# Minibinder mutations against a VapC family toxin

The target is a type II toxin-antitoxin system VapC family toxin from Candidatus Woesearchaeota archaeon.

Target sequence: MNRYVIDAYAWIEYFDGTVSGKKAKEIIEDPQQEIHTQVITLSELASHFRRRGIPFDEAKKIIFSLSSIYPCTPEFAEGAGTFYADIKKERKHMSLADVFVLFTARQIQGKVITGDEDFRGLREVVMIK

Starting binder sequence: MKKNLTAEEIREILAEALADEDGELYDKLVWIKENHPDFLKDKADRALYLRAMFQAVKAAAERKKQ

A model of the two together, with the target as the first chain:
Amino acid sequence: MNRYVIDAYAWIEYFDGTVSGKKAKEIIEDPQQEIHTQVITLSELASHFRRRGIPFDEAKKIIFSLSSIYPCTPEFAEGAGTFYADIKKERKHMSLADVFVLFTARQIQGKVITGDEDFRGLREVVMIK
Amino acid sequence: MKKNLTAEEIREILAEALADEDGELYDKLVWIKENHPDFLKDKADRALYLRAMFQAVKAAAERKKQ
């Protein structure tokens, strides 16, 4: 059993049926794997679906069925914020949402599934692109 | 699947998959996007594709709950 955090990029590719989405599917749908979605990722996805004019409710139900939602407690938010300050020294383009996802992977001793180039080269990351 | 599918043949494949559960539907949708991207130029065909995609991922979510 491995632990994974699926970011907004990977979820979008999954729902779009791209080649990268197929790679994400192999992890997302594996019943032997522990799959997490950061709560902030739901905000990113809701925004993405809204901009495309596609209803989010059904996609949200699917995400809740295929993964566990990882909460943002006050303790998590403080730790992630501290980590954000450190990681920005080396990776100036990482957003706070990206850092929440990466910090979650560290908390669960798992890896991020993403195709976002801002993550490339980090040991806690599996690139699907 | 054959690389020389017409739009009508793709519509039939998707209609059959929507009518009867098809465990390979997601992979077919990926293949259609890769090999027949012009199928998605038509609004009605995009809507059909989207319905098929949601059926495929819902089926996967139900299987994982078991």

All structures and outcomes here come from computational prediction, with nothing measured in an assay.

## Contacts along helices 2 and 4

The first variant combines K33→L and L50→H. Binder K33, in helix 2, hydrogen-bonds to the backbone of target D16 and touches T18, while binder L50, in helix 4, rests on target I54. The variant ranks lower, leaving the starting design as the incumbent, or best so far. The binder docks differently, with L33 lacking a steady partner and H50 against target I62. Losing either original contact could be responsible.

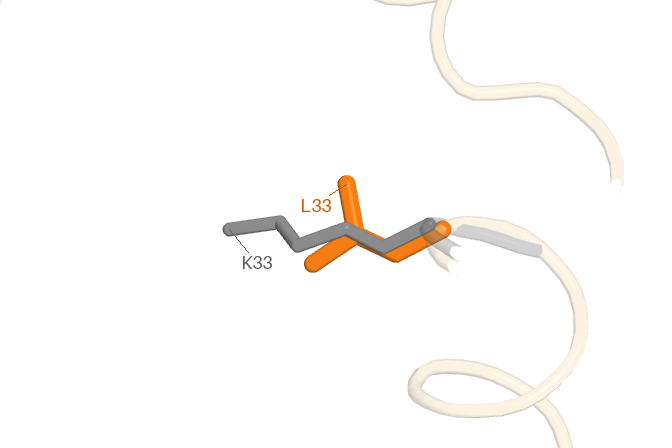
K33→L, with the old binder overlaid on the new pose, the old side chain gray, the new one orange and no target residue (otherwise blue) near enough to draw. Throughout, dashed lines are the polar contacts of just the one model drawn; a bond that most other predictions lack is treated as absent in the text.

L29→Y and A60→E alter a helix 2 leucine that grazes target G17 and a helix 4 alanine that meets target E29. Predicted affinity is essentially unchanged, and neither is kept. The pose shifts and neither new side chain finds a lasting partner, so the contacts do not explain the tie.

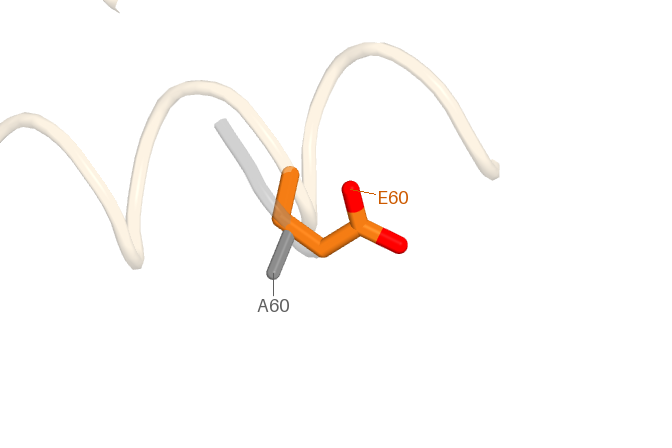
A60→E, with the old binder overlaid on the new pose and no target residue in range.

V57→I lengthens a helix 4 side chain lying against target Y14, F15 and I62. The variant is predicted to bind better and becomes the incumbent. I57 keeps the same partners, and binder K64 gains contact with target P31. The extra carbon probably fills this hydrophobic patch more fully.

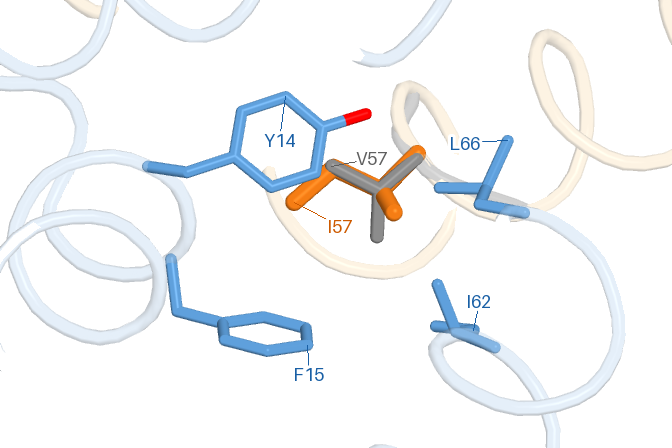
V57→I beside target Y14, F15, I62 and L66.

K33→R changes the lysine bonded to the target D16 backbone, and A61→S changes a helix 4 alanine touching target L66. Predicted affinity falls sharply. No reliable pose emerges, so the cause is uncertain: arginine may fit the backbone site poorly, or serine's hydroxyl may be unwelcome against leucine.

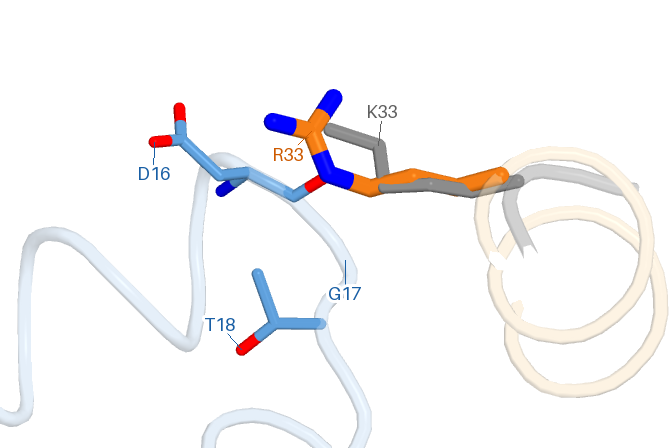
K33→R near target D16, G17 and T18.

In helix 4, M53→K replaces a residue that skims target Y14 through G17, and K65→D replaces one that brushes target S65. This variant ranks far lower. In its altered pose, K53 forms a salt bridge with target E58 but sits near the like charge of target K61, and D65 has no stable contact. A charge beside the target's aromatic residues may disfavor the original arrangement.

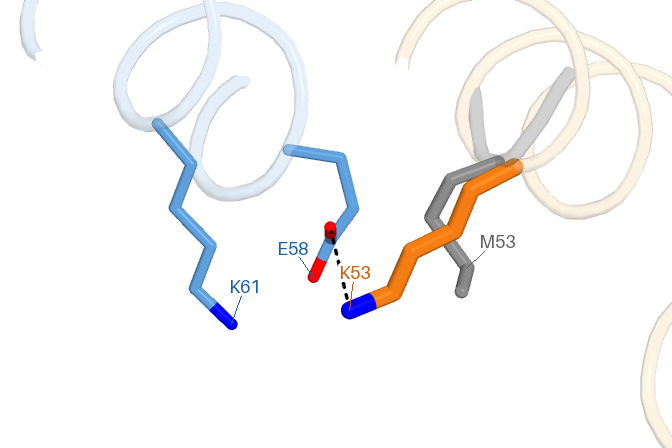
M53→K with target E58 and K61, the old binder overlaid on the new pose.

## The face opposite target Y14 and K22

V30→M enlarges a helix 2 residue touching target G17, V19 and K22, while I57→V restores valine against target Y14, F15 and I62. The pair is expected to reduce affinity greatly. The binder cannot be placed with confidence; methionine may crowd its site while valine gives up useful packing.

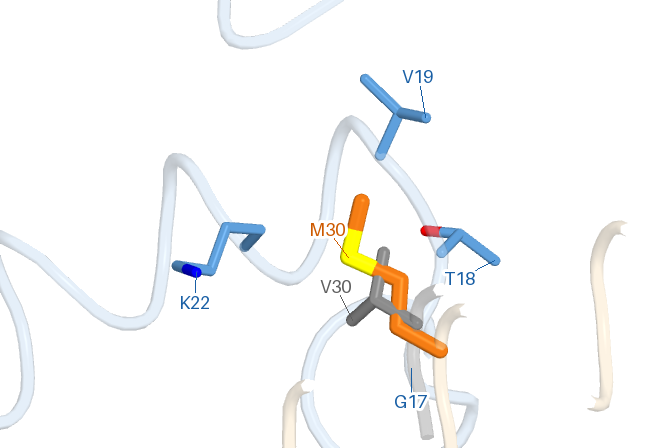
V30→M among target G17, T18, V19 and K22.

I57→V, at the same hydrophobic patch, next accompanies I10→L, at a helix 1 position with no regular target contact. Predicted affinity decreases steeply. L10 stays unengaged and V57 keeps its partners, but binder K58 loses contact with target I62. Looser packing is plausible, though an effect of L10 on the binder's fold cannot be excluded.

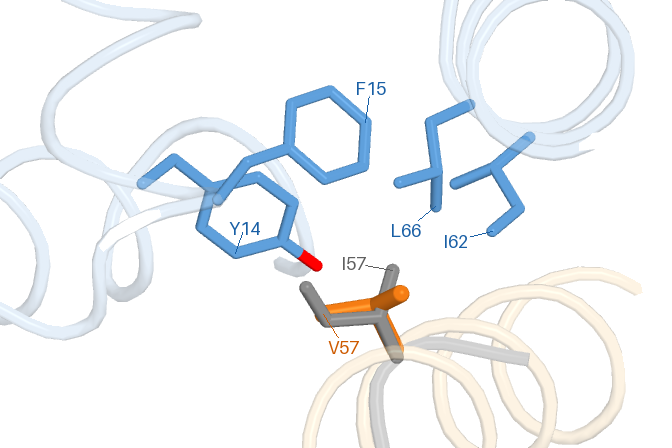
I57→V beside target Y14, F15, I62 and L66.

Another variant joins I57→V to Y26→E. Binder Y26, in helix 2, hydrogen-bonds to the backbone of target Y14 and G21 and lies against Y14, K22 and K25. The variant ranks about level with the incumbent and is not adopted. E26 has no persistent contact, and V57 moves to target P55 and E58. The different pose may offset the losses, so the tie does not show that tyrosine is dispensable in the original one.

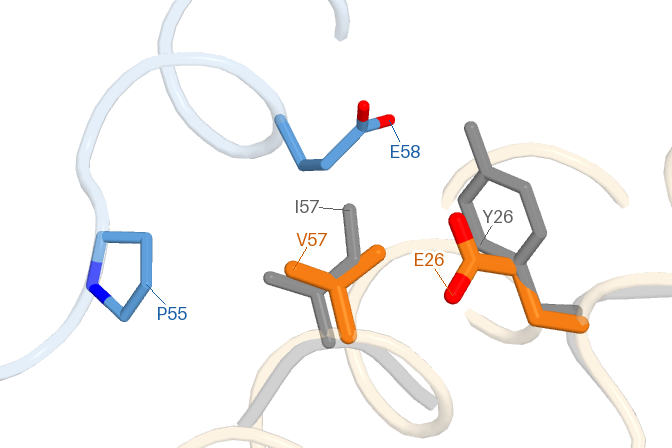
Y26→E and I57→V with target P55 and E58, the old binder overlaid on the new pose.

D27→W replaces the helix 2 aspartate that forms a salt bridge with target K22, and L50→Y replaces the leucine on target I54. The result is predicted to bind far worse, and its pose is uncertain. Tryptophan cannot preserve the charge pair, and tyrosine may be too bulky for the leucine's place.

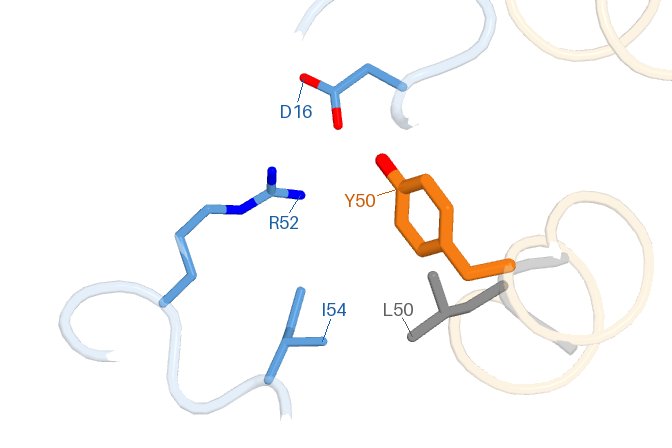
L50→Y with target D16, R52 and I54, the variant overlaid on the earlier pose.

F54→I removes a helix 4 ring that contacts target F15, E58, A59 and I62, while I57→V trims its neighbor on the Y14 patch. The variant ranks much lower. V57 retains its partners, but I54 no longer engages the target, and binder K64 loses target P31. Shrinking both residues probably leaves the hydrophobic surface poorly covered.

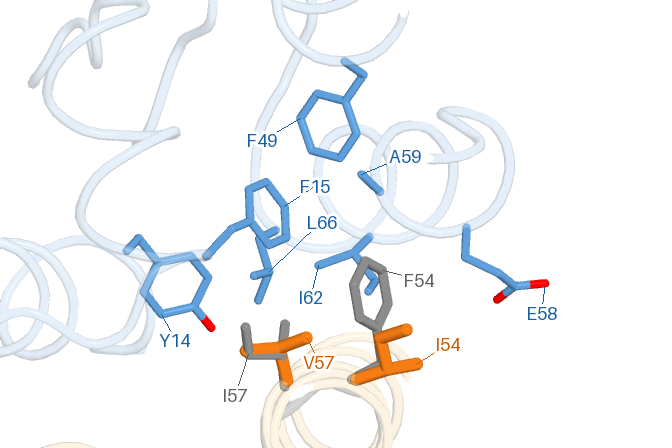
F54→I and I57→V with target Y14, F15, F49, E58, A59, I62 and L66.

D45→N neutralizes a helix 4 residue that has no steady target partner. Predicted affinity falls, and the incumbent stands. N45 has no partner either, so direct contacts offer no explanation.

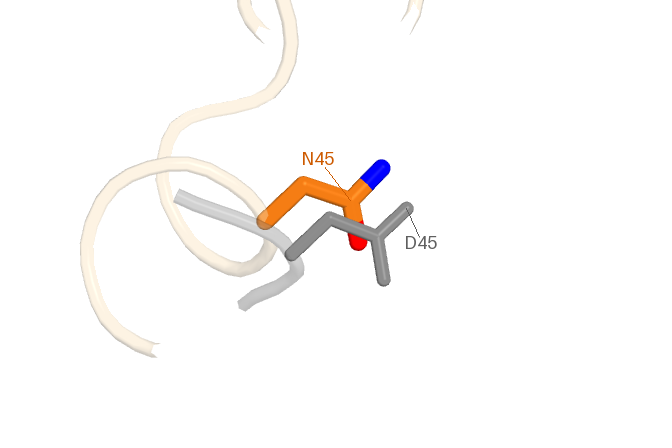
D45→N, with no target residue near enough to draw.

Y26→M replaces the tyrosine bonded to the backbone of target Y14 and G21, and A61→L enlarges the alanine against target L66. A large decrease in predicted affinity follows, with no dependable pose. Methionine lacks the hydrogen-bonding hydroxyl, and leucine may need more room than position 61 offers.

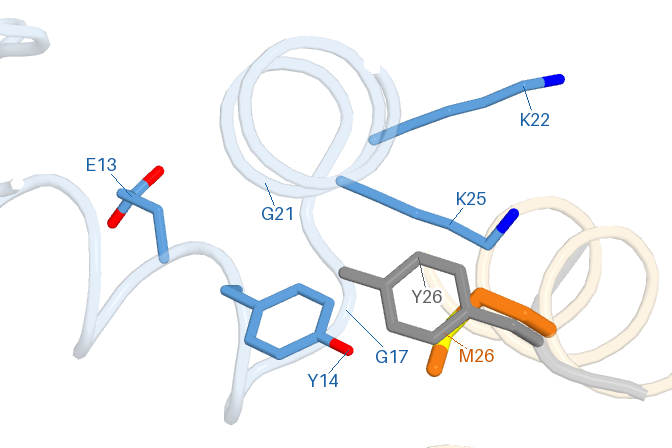
Y26→M with target E13, Y14, G17, G21, K22 and K25, the variant overlaid on the earlier pose.

## Around the middle of helix 4

I57→L reshapes the side chain against target Y14, F15 and I62, and E62→K reverses a helix 4 charge with no regular target contact. Together they are expected to enhance affinity, and both enter the incumbent. L57 has the same partners, while K62 remains free. Leucine's branching may fit the patch better, but the charge reversal could also contribute at longer range.

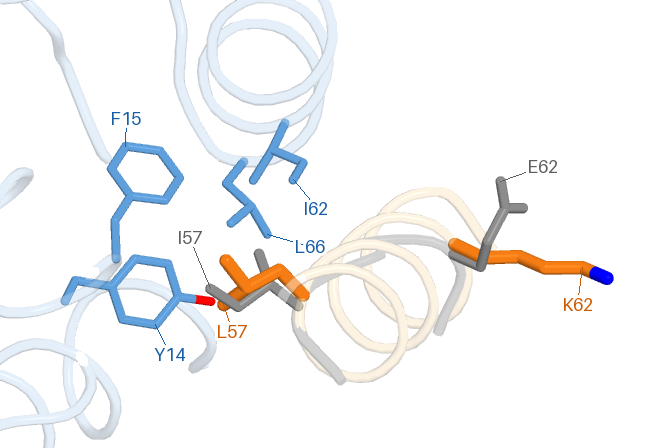
I57→L and E62→K with target Y14, F15, I62 and L66.

E34→F changes a helix 2 residue in light contact with target V19, and F54→Y adds a hydroxyl to the ring against target E58, A59 and I62. Predicted affinity falls a long way. With no trustworthy pose, burial of that hydroxyl and exposure of the new phenylalanine are only possible causes.

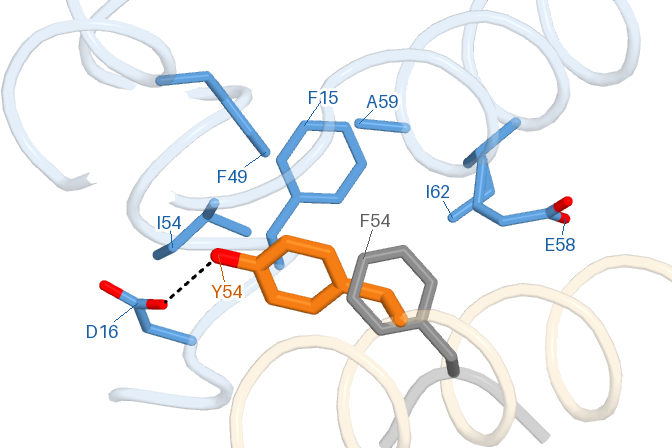
F54→Y among target F15, D16, F49, I54, E58, A59 and I62.

L57→Y puts a ring at the position facing target Y14, F15 and I62, and K58→F puts another where lysine leans on target I62. The variant ranks far below the incumbent. Its placement is unresolved, but adjacent aromatic residues may overfill a site that accommodates aliphatic chains.

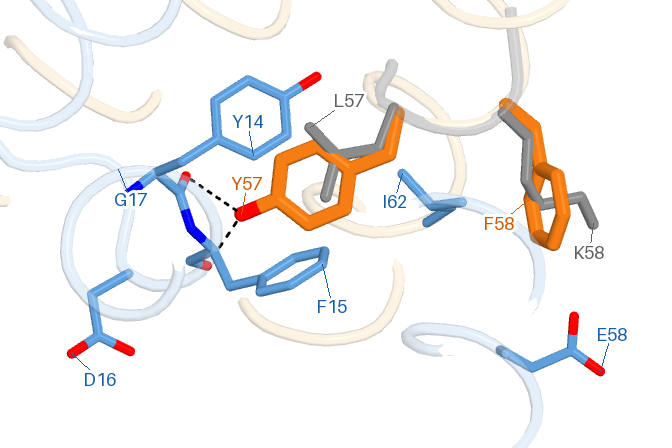
L57→Y and K58→F with target Y14, F15, D16, G17, E58 and I62.

## The edges of the interface

E24→S alters a binder loop residue with no steady partner, and Y49→F alters a helix 4 residue that grazes target D16 and G17. This design is predicted to bind much worse. It docks differently, with S24 hydrogen-bonded to target E29 and F49 disengaged. The new bond apparently does not repay the rearrangement.

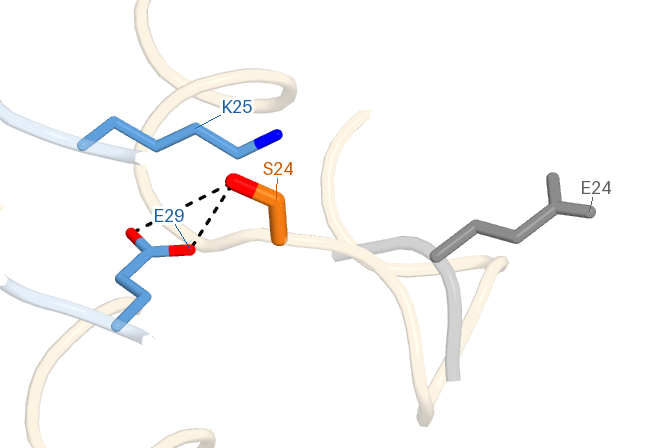
E24→S with target K25 and E29, the old binder overlaid on the new pose.

D45→N, at a position without target contacts, returns alongside K64→R. Binder K64, near the end of helix 4, hydrogen-bonds to the backbone of target I28 and L66 and rests on L66. Predicted affinity rises, and both mutations are carried forward. R64 still rests on target L66 and bonds to the backbone of D30, Q33 and L66. Since D45→N alone ranks lower in an earlier background, arginine is the likely source of the gain, perhaps because its broad guanidinium group can bridge backbone carbonyls.

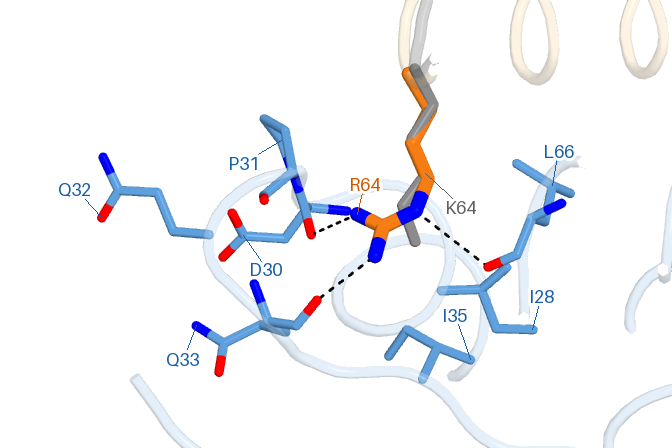
K64→R with target I28, D30, P31, Q32, Q33, I35 and L66.

V30→D introduces a charge where valine touches target G17 and K22, and A61→Y introduces a ring where alanine touches target L66. The variant ranks far lower and has no well-defined pose. Aspartate may sacrifice nonpolar packing despite the nearby lysine, and tyrosine may push helix 4 away.

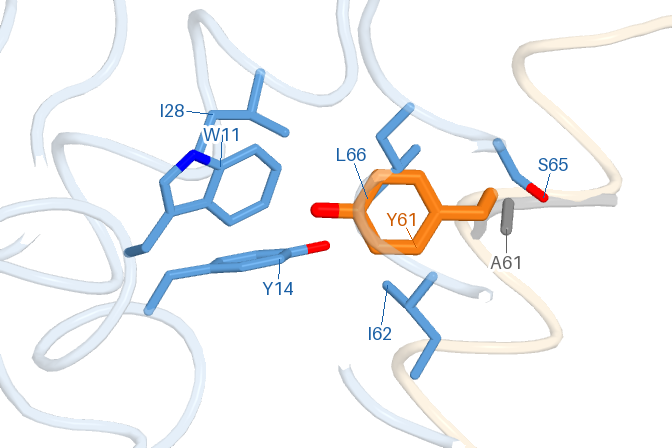
A61→Y with target W11, Y14, I28, I62, S65 and L66, the variant overlaid on the earlier pose.

K33→Y replaces the lysine that bonds to the target D16 backbone and touches T18. On its own, it is expected to reduce affinity severely. The pose is unreliable, but a rigid ring probably cannot reproduce the way lysine's flexible chain reaches the backbone.

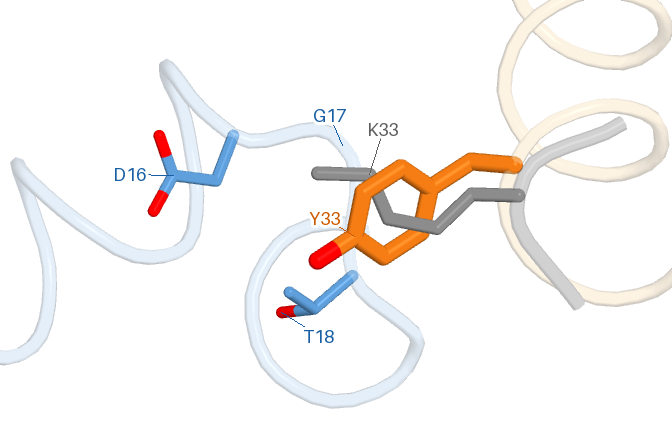
K33→Y with target D16, G17 and T18, the variant overlaid on the earlier pose.

## The whole interface

The best design carries D45→N, V57→L, E62→K and K64→R, and is predicted to bind far better than the start, with a confidently modelled interface.

Final binder sequence: MKKNLTAEEIREILAEALADEDGELYDKLVWIKENHPDFLKDKANRALYLRAMFQALKAAAKRRKQ

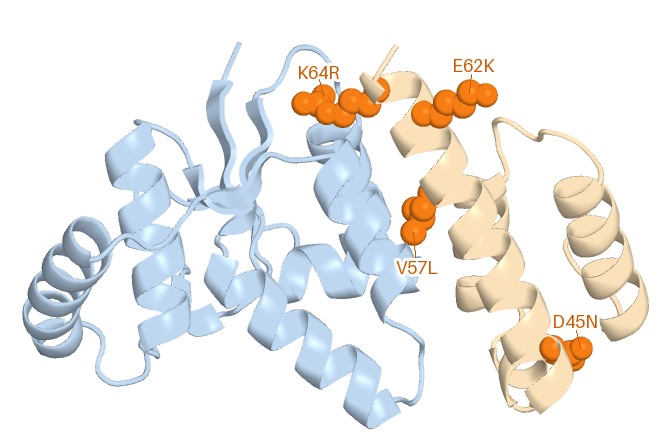
The final complex, with the target pale blue, the binder pale orange and side chains that differ from the start as orange spheres.

## What this target wants from a binder

The predictions favor a hydrophobic center on helix 4. Binder position 57 suits a medium aliphatic chain against target Y14, F15 and I62: isoleucine outranks valine, and leucine, tested with E62→K, ranks higher still. Around it, they favor F54 on target E58, A59 and I62, L50 on target I54, and a small A61 on target L66.

At the edges, the predictions favor hydrogen bonds to the target's backbone, from binder Y26 to Y14 and G21, from K33 to D16, and from R64 to D30, Q33 and L66. Binder D27 and K58 add salt bridges to target K22 and E58, respectively.

They disfavor replacing binder K33, most clearly with tyrosine. Variants that change V30, L50, F54 or A61, or put rings at 27, 57 or 58, also rank lower, although these mutations come in pairs and their individual costs remain uncertain.